User: The target is the HoxA-like transcriptional regulator from Halorhabdus.

Target sequence: MAPIQAVLVSSPDEDVVSSLTATLRDRWPTRTATSPDETTRSLDENVTVVVFDTAFAGLSLDDLAAMTTEQSPDAQVLQLGTSMDPNAGRADAVLTHAAETDTICSTVDRLQRRARYNRLLSRFYSLSRARSERASENETDKSAQEIADIKCELDELAAALDDEDLFDAALGSTDGVP

Starting minibinder: SSKKYPKNSVFYVRFLLYNAKTGEYEEVESYIPAEGKTSKEVFRLFLDEIERILEKYGDEFDELYPINFEEIER

Predicted structure:
Amino acid sequence: MAPIQAVLVSSPDEDVVSSLTATLRDRWPTRTATSPDETTRSLDENVTVVVFDTAFAGLSLDDLAAMTTEQSPDAQVLQLGTSMDPNAGRADAVLTHAAETDTICSTVDRLQRRARYNRLLSRFYSLSRARSERASENETDKSAQEIADIKCELDELAAALDDEDLFDAALGSTDGVP
Amino acid sequence: SSKKYPKNSVFYVRFLLYNAKTGEYEEVESYIPAEGKTSKEVFRLFLDEIERILEKYGDEFDELYPINFEEIER
């Protein structure tokens, strides 16, 4: 089942929120938050991109990473603006507040494709592992078909990624691997 | 990209295999010849390699994590 792939716009500036919502809602379900509490309440498994304004006081990329890990595990983060904190968490893409509408849309589109790609890759691993036990010839047909379908969809998504994004997405998150 | 890799291009891939019941890990290395292939074609070979490794080692390990996927110089 494909996720809804909603975008959360998180910014303390209502003009930024209004502008981004007008830009994005034609293409993706778009949620808005103008406070840290509202940002937290607006995250769920259907949010796959967070546009995060670094102008927030009291909400850091590290805070956002903790929230998304728990509530929106597939979410990609587009940082709007430059962080001066070298210890801040890392965003999946960074744009300035001066970025043009087309650049914002194409960046969000790329991140949405990465989120879907990562989810399909995880499912591909899971299904491929499920064949570890020997089974009758008849029982493996459905798994093989679903794996083939996922590979086709991964190929289509890969065509929309540049090489760097493709290879980075293929590795996924390895931070927790010993 | 439609650009093709030059002669003798190779991608290095490394996987961490994990047994969820025991917590044990093992590393497996592989090499994908890339000469004459686009990045998209190399990616497909990477997926094929994952399937091969899981089929070969799937009875002993139930999780796979790609650690490296990068072009190397020969």
């Amino acid at each position: 089942m494909a996720p809804i792939q909603a975008v959360l716009v998180s910014s303390p500036d209502e003009d930024v929120v209004s502008s981004l919502t007008a830009t994005l809602r034609d293409r993706w379900p778009t949620r808005t938050a103008t406070s840290p509490d509202e940002t937290t309440r607006s995250l769920d498994e259907n949010v796959t991109v967070v546009v995060f304004d670094t102008a927030f006081a009291g909400l850091s990329l590290d805070d956002l990473a903790a929230m998304t890990t728990e509530q929106s595990p597939d979410a990609q983060v587009l940082q709007l603006g430059t962080s001066m904190d070298p210890n801040a968490g890392r965003a999946d893409a960074v744009l300035t507040h001066a970025a043009e509408t087309d650049t914002i849309c194409s960046t969000v589109d790329r991140l949405q494709r990465r989120a879907r790609y990562n989810r399909l890759l995880s499912r591909f691993y899971s299904l491929s592992r499920a064949r570890s036990e020997r089974a009758s010839e008849n029982e493996t047909d459905k798994s093989a078909q679903e794996i083939a379908d996922i590979k086709c969809e991964l190929d289509e998504l890969a065509a929309a990624l540049d090489d760097e994004d493709l290879f980075d997405a293929a590795l996924g998150s390895t931070d927790g691997v010993p | 990209s439609s650009k093709k890799y030059p002669k003798n291009s190779v991608f290095y891939v490394r996987f961490l295999l994990y047994n969820a019941k025991t917590g044990e890990y093992e590393e497996v290395e592989s090499y994908i010849p890339a000469e004459g292939k686009t990045s998209k074609e190399v990616f497909r070979l990477f997926l094929d390699e994952i399937e091969r490794i899981l089929e070969k080692y799937g009875d002993e390990f139930d999780e796979l994590y790609p650690i490296n996927f990068e072009e190397i110089e020969r």

Reply: All structures and binding effects here are computed estimates that only experiments could confirm.

User: Briefly, what does Y65F in the binder do to binding?

Reply: Little or nothing, by prediction. Y65, on the binder's third strand, touches target V177. Without the hydroxyl, F65 finds no lasting partner, which suggests that this contact matters little. The starting design remains the baseline.

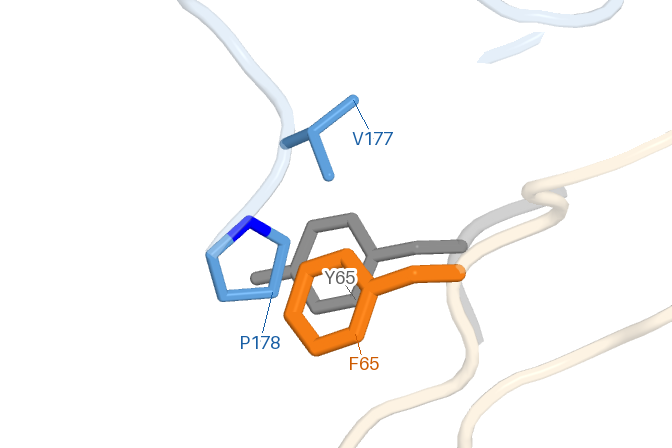
Y65F near target V177 and P178, with the old side chain gray, the new one orange and target residues blue. Dashes in these pictures mark polar contacts in a single prediction; the text counts only contacts that most of the models share.

User: Is the L54F mutant worth synthesizing for tighter binding?

Reply: Likely yes, as it is predicted to bind better. L54, on the binder's helix, rests against target S128 and R129. F54 keeps those, reaches Y125 and D175, and makes a backbone hydrogen bond with S132. The binder's L64 also gains hydrogen bonds to target T174 and D175. The broader ring probably covers this patch more fully. L54F joins the baseline.

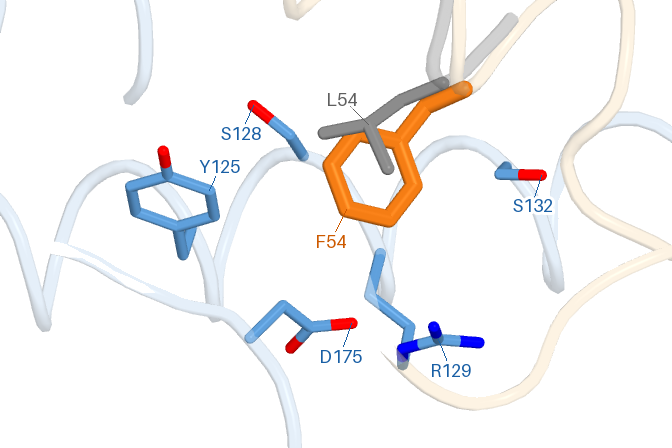
L54F with target Y125, S128, R129, S132 and D175.

User: Would I50V strengthen the binder's grip?

Reply: Yes, the predicted grip is stronger. Both residues sit mid-helix against target F124 and Y125, so the contacts don't explain the gain. Valine, one carbon smaller, may fit more comfortably against those rings. I50V is carried forward.

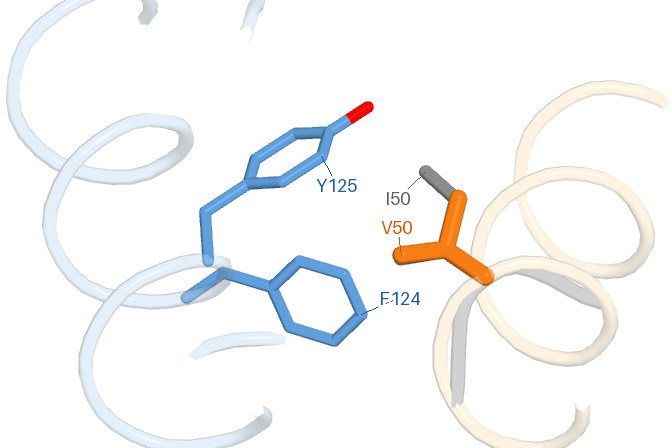
I50V with target F124 and Y125.

User: What's the binding verdict on R44G?

Reply: Unfavorable, with weaker binding expected. From the helix, R44 forms a salt bridge with target D155 and lies along K151, despite their like charges. Glycine gives up both and may also loosen the helix. The baseline keeps R44.

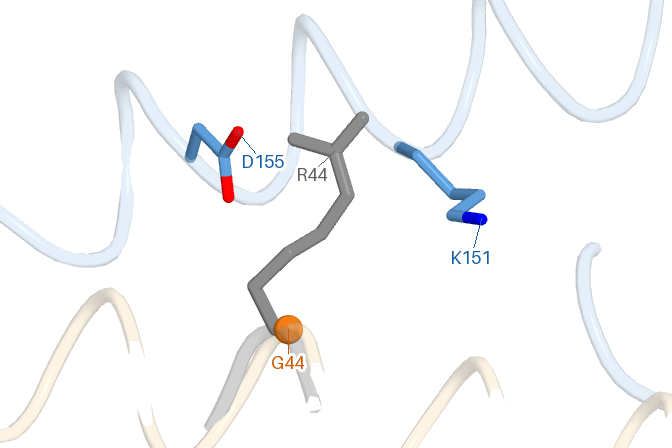
R44G with target K151 and D155.

User: Is F11L beneficial, detrimental or neutral?

Reply: Detrimental, in the model. On the binder's first strand, either residue touches target F167, but leucine may be a poorer partner for that aromatic ring. Farther away, the binder's F54 loses target Y125 and D175. F11 stays.

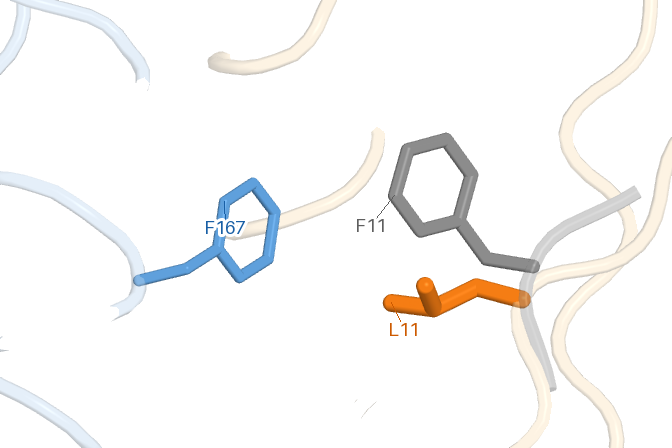
F11L with target F167.

User: Does V50L disrupt association with the target?

Reply: Yes, the predicted association is far weaker. L50 still meets target F124 and Y125, but the binder's F54 loses Y125 and D175. Leucine branches farther from the backbone than valine or isoleucine, and that shape may crowd the rings. V50 stays.

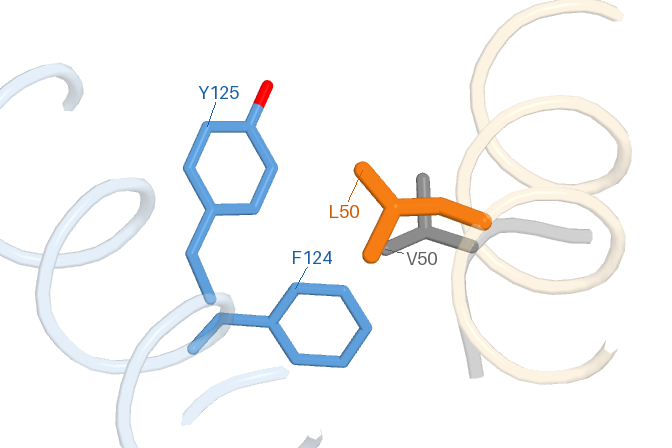
V50L with target F124 and Y125.

User: In short, how does V50N affect binding?

Reply: It is predicted to impair it severely. Asparagine also lies against target F124 and Y125, but its polar amide probably sheds water there without finding hydrogen bonds in return. This position seems sensitive to both shape and polarity. The baseline is unchanged.

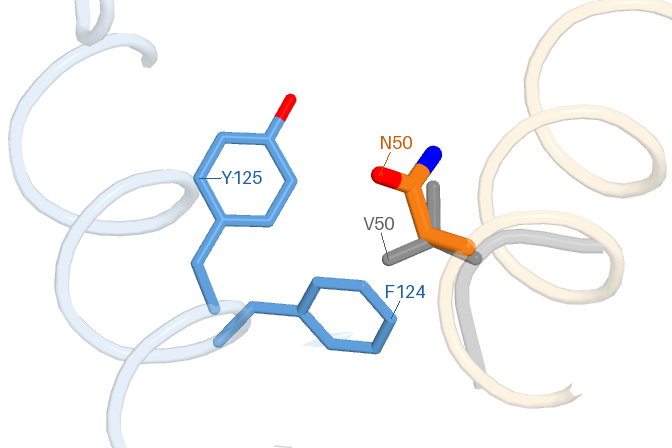
V50N with target F124 and Y125.

User: If I want tighter binding, is E51V worth making?

Reply: No, it is expected to bind worse. E51, on the helix, bridges to target R131 and K151 while touching F124 and I147. Valine retains only F124. The binder's E55 picks up a salt bridge to R131, but that apparently cannot replace an acid held between the basic residues. E51 is retained.

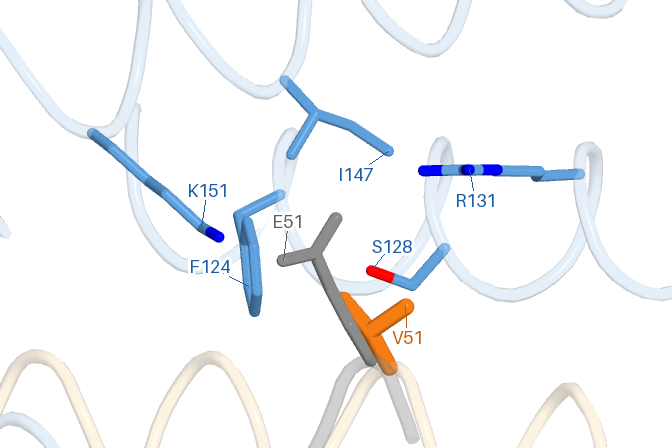
E51V with target F124, S128, R131, I147 and K151.

User: Would F69Y tighten the hold on the target?

Reply: Yes, a firmer hold is predicted. On the third strand, both rings contact target F167, A170 and L171. The hydroxyl shows no new hydrogen bond, and although the binder's F43 gains target A169, other contacts disappear, so the cause is unclear. F69Y enters the baseline.

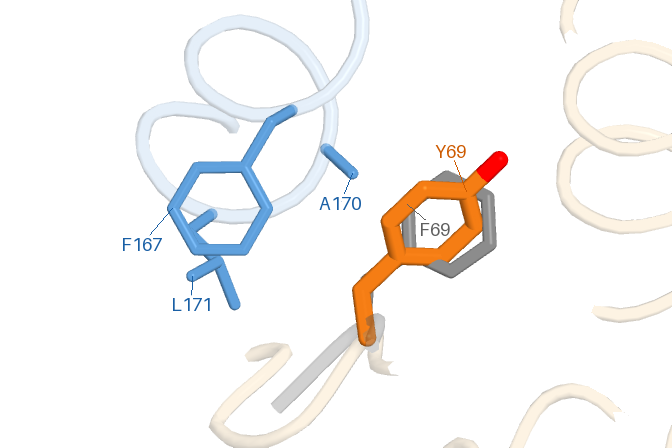
F69Y with target F167, A170 and L171.

User: What's the verdict on R44K, D48N and E63A together?

Reply: Strongly unfavorable in the prediction, which no longer places the binder reliably. In the baseline, the helix residues R44 and D48 form salt bridges with target D155 and K151, respectively, while E63 on the third strand only grazes R129. Disturbing that charge pairing is a plausible cause, but no single mutation can be blamed. None is kept.

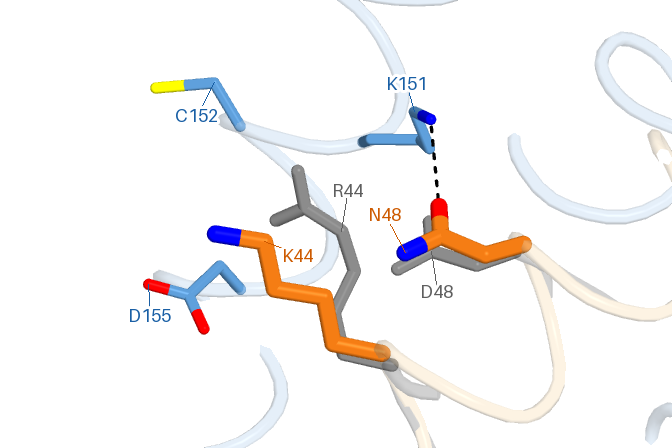
R44K and D48N with target K151, C152 and D155.

User: Choose one label for L47A: beneficial, detrimental or neutral.

Reply: Detrimental, and by a large predicted margin. L47 sits mid-helix against target F124, and with alanine the model cannot settle on a bound arrangement. Shortening the side chain likely leaves a hole in the hydrophobic center of the interface. L47 stays.

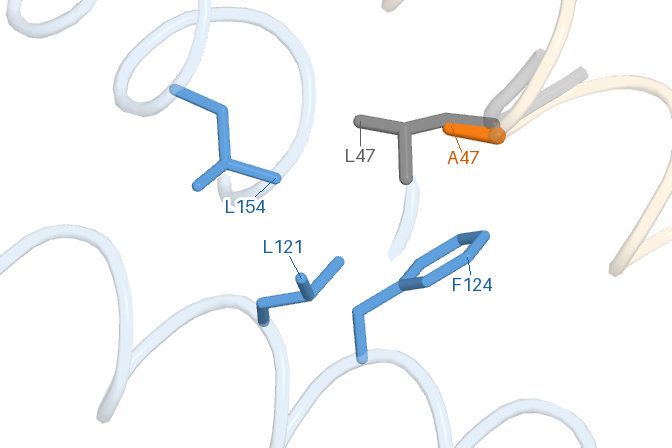
L47A with target L121, F124 and L154.

User: Does G58R interfere with association?

Reply: Yes, predicted binding is far worse. G58, at the end of the helix, just brushes target S132, and the arginine mutant has no trustworthy placement to inspect. A bulky positive side chain may be awkward near target R129 and R131, or the backbone may need glycine's flexibility. The baseline keeps G58.

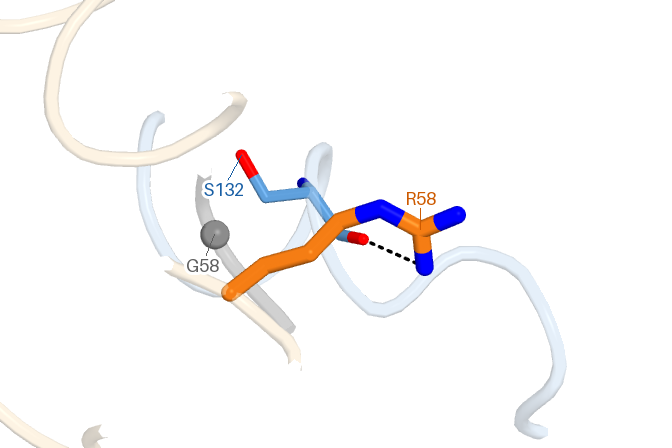
G58R with target S132.

User: Briefly, what do K40A, F43I and D62Y together do to binding?

Reply: They improve it in the prediction, and the binder sits somewhat differently. Early in the helix, K40 touches target A158 and L166 and hydrogen-bonds to the L161 backbone, whereas A40 keeps only A158. F43 contacts target Y117, L166, A169 and A170, and I43 trades Y117 and A169 for F167 and L171. On the third strand, Y62 loses the backbone hydrogen bond that D62 makes with target R129.

The binder's S39, F46 and L47 also gain target F167, L171 and K151, respectively. Smaller side chains may let the helix settle better, but the credit belongs to the set. All three join the baseline.

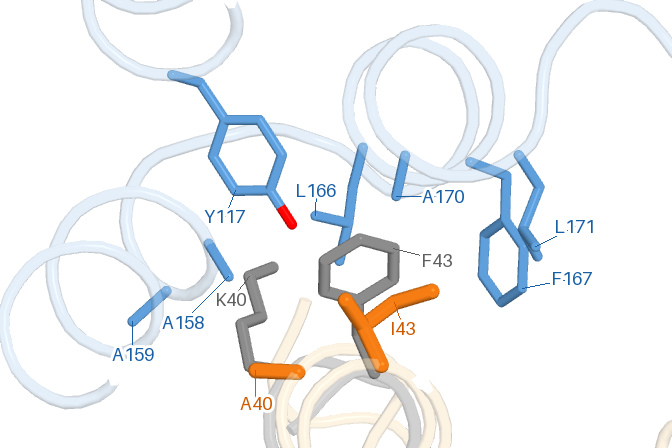
F43I and K40A with target Y117, A158, A159, L166, F167, A170 and L171.

User: Is E63L worth synthesizing to improve affinity?

Reply: Probably not, since predicted binding is about the same. E63, on the third strand, now forms a salt bridge with target R129, while leucine only skims R129 and P178. The bridge seems dispensable, perhaps because water competes for the charges. The baseline stands.

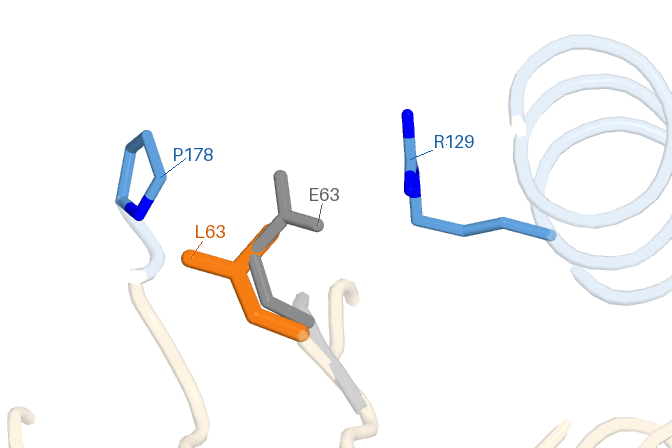
E63L with target R129 and P178.

User: Would Y69W strengthen the grip?

Reply: No, the modelled grip weakens. Y69 touches target F167, L171 and T174, and tryptophan swaps T174 for A170. Meanwhile the binder's I43 loses target A170 and L171, and its F46 loses L171. The double ring probably crowds these neighbors off their shared patch. Y69 stays.

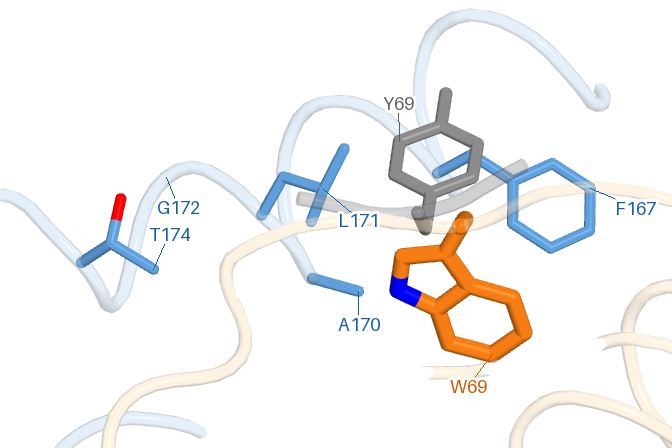
Y69W with target F167, A170, L171, G172 and T174.

User: What's the binding verdict on G58R, Y62N and E63L combined?

Reply: Unfavorable, with weaker binding predicted. R58 rests on target S132, which glycine only brushes. N62 gains a backbone hydrogen bond to target R129, and L63 touches R129 without the salt bridge. Because E63L alone is neutral and G58R alone hurts an earlier baseline, arginine is the likeliest culprit, though Y62N is untested by itself. None is carried forward.

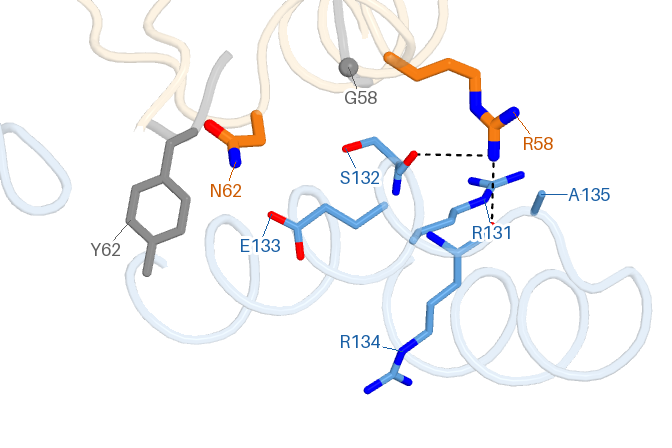
G58R and Y62N with target R131, S132, E133, R134 and A135.

User: Would you label A40R beneficial, detrimental or neutral?

Reply: Neutral, as computed. A40 touches target A158, while arginine reaches A159 and forms a salt bridge and a hydrogen bond with D155. However, the binder's I43 loses target L171 and its R44 moves off K151, so gains and losses may cancel. A40 stays.

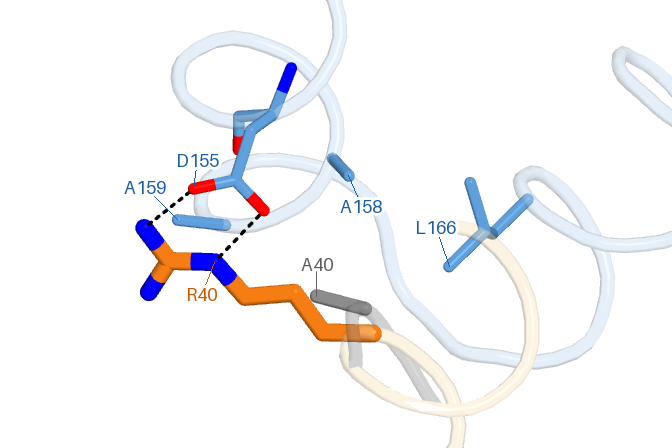
A40R with target D155, A158, A159 and L166.

User: Does F54W disrupt the association?

Reply: Yes, it is predicted to weaken it. F54 lies against target Y125, S128 and R129. Tryptophan loses Y125, and the binder's L47 loses target K151 and L154. With leucine also less favorable here, a single ring seems the best fit of the three. F54 stays.

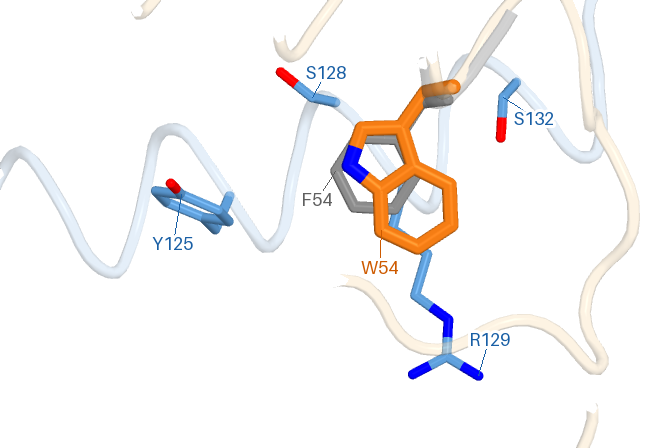
F54W with target Y125, S128, R129 and S132.

User: Which design is best overall, and what does this target want from a binder?

Reply: The best carries K40A, F43I, I50V, L54F, D62Y and F69Y. It is predicted to bind far better than the start, with a confidently modelled interface.

Final sequence: SSKKYPKNSVFYVRFLLYNAKTGEYEEVESYIPAEGKTSAEVIRLFLDEVERIFEKYGDEFYELYPINYEEIER

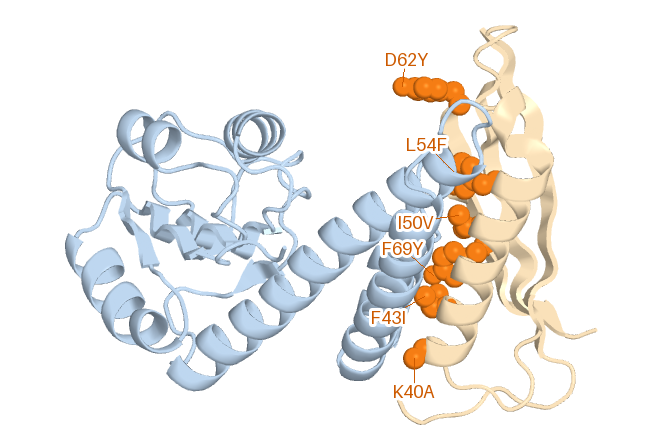
The final complex, with the target pale blue, the binder pale orange and the side chains that differ from the start as orange spheres.

The predictions favor a helix with a closely fitted hydrophobic face: leucine at binder position 47 against target F124, valine at 50 against F124 and Y125, and phenylalanine at 54 against Y125, S128 and R129. The target's patch around F167 and L171 suits the binder's F11 and Y69, along with I43, which is supported only as part of a combination.

Beside that face, the predictions favor complementary charges: the binder's R44 for target D155, E51 for R131 and K151, and probably D48 for K151. Binder positions 40, 63 and 65 tolerate the single substitutions tried, and an extra salt bridge does not necessarily help.

They argue against tryptophan at binder positions 54 and 69, leucine or asparagine at 50, arginine at 58, and trimming the side chains at 11, 44, 47 or 51.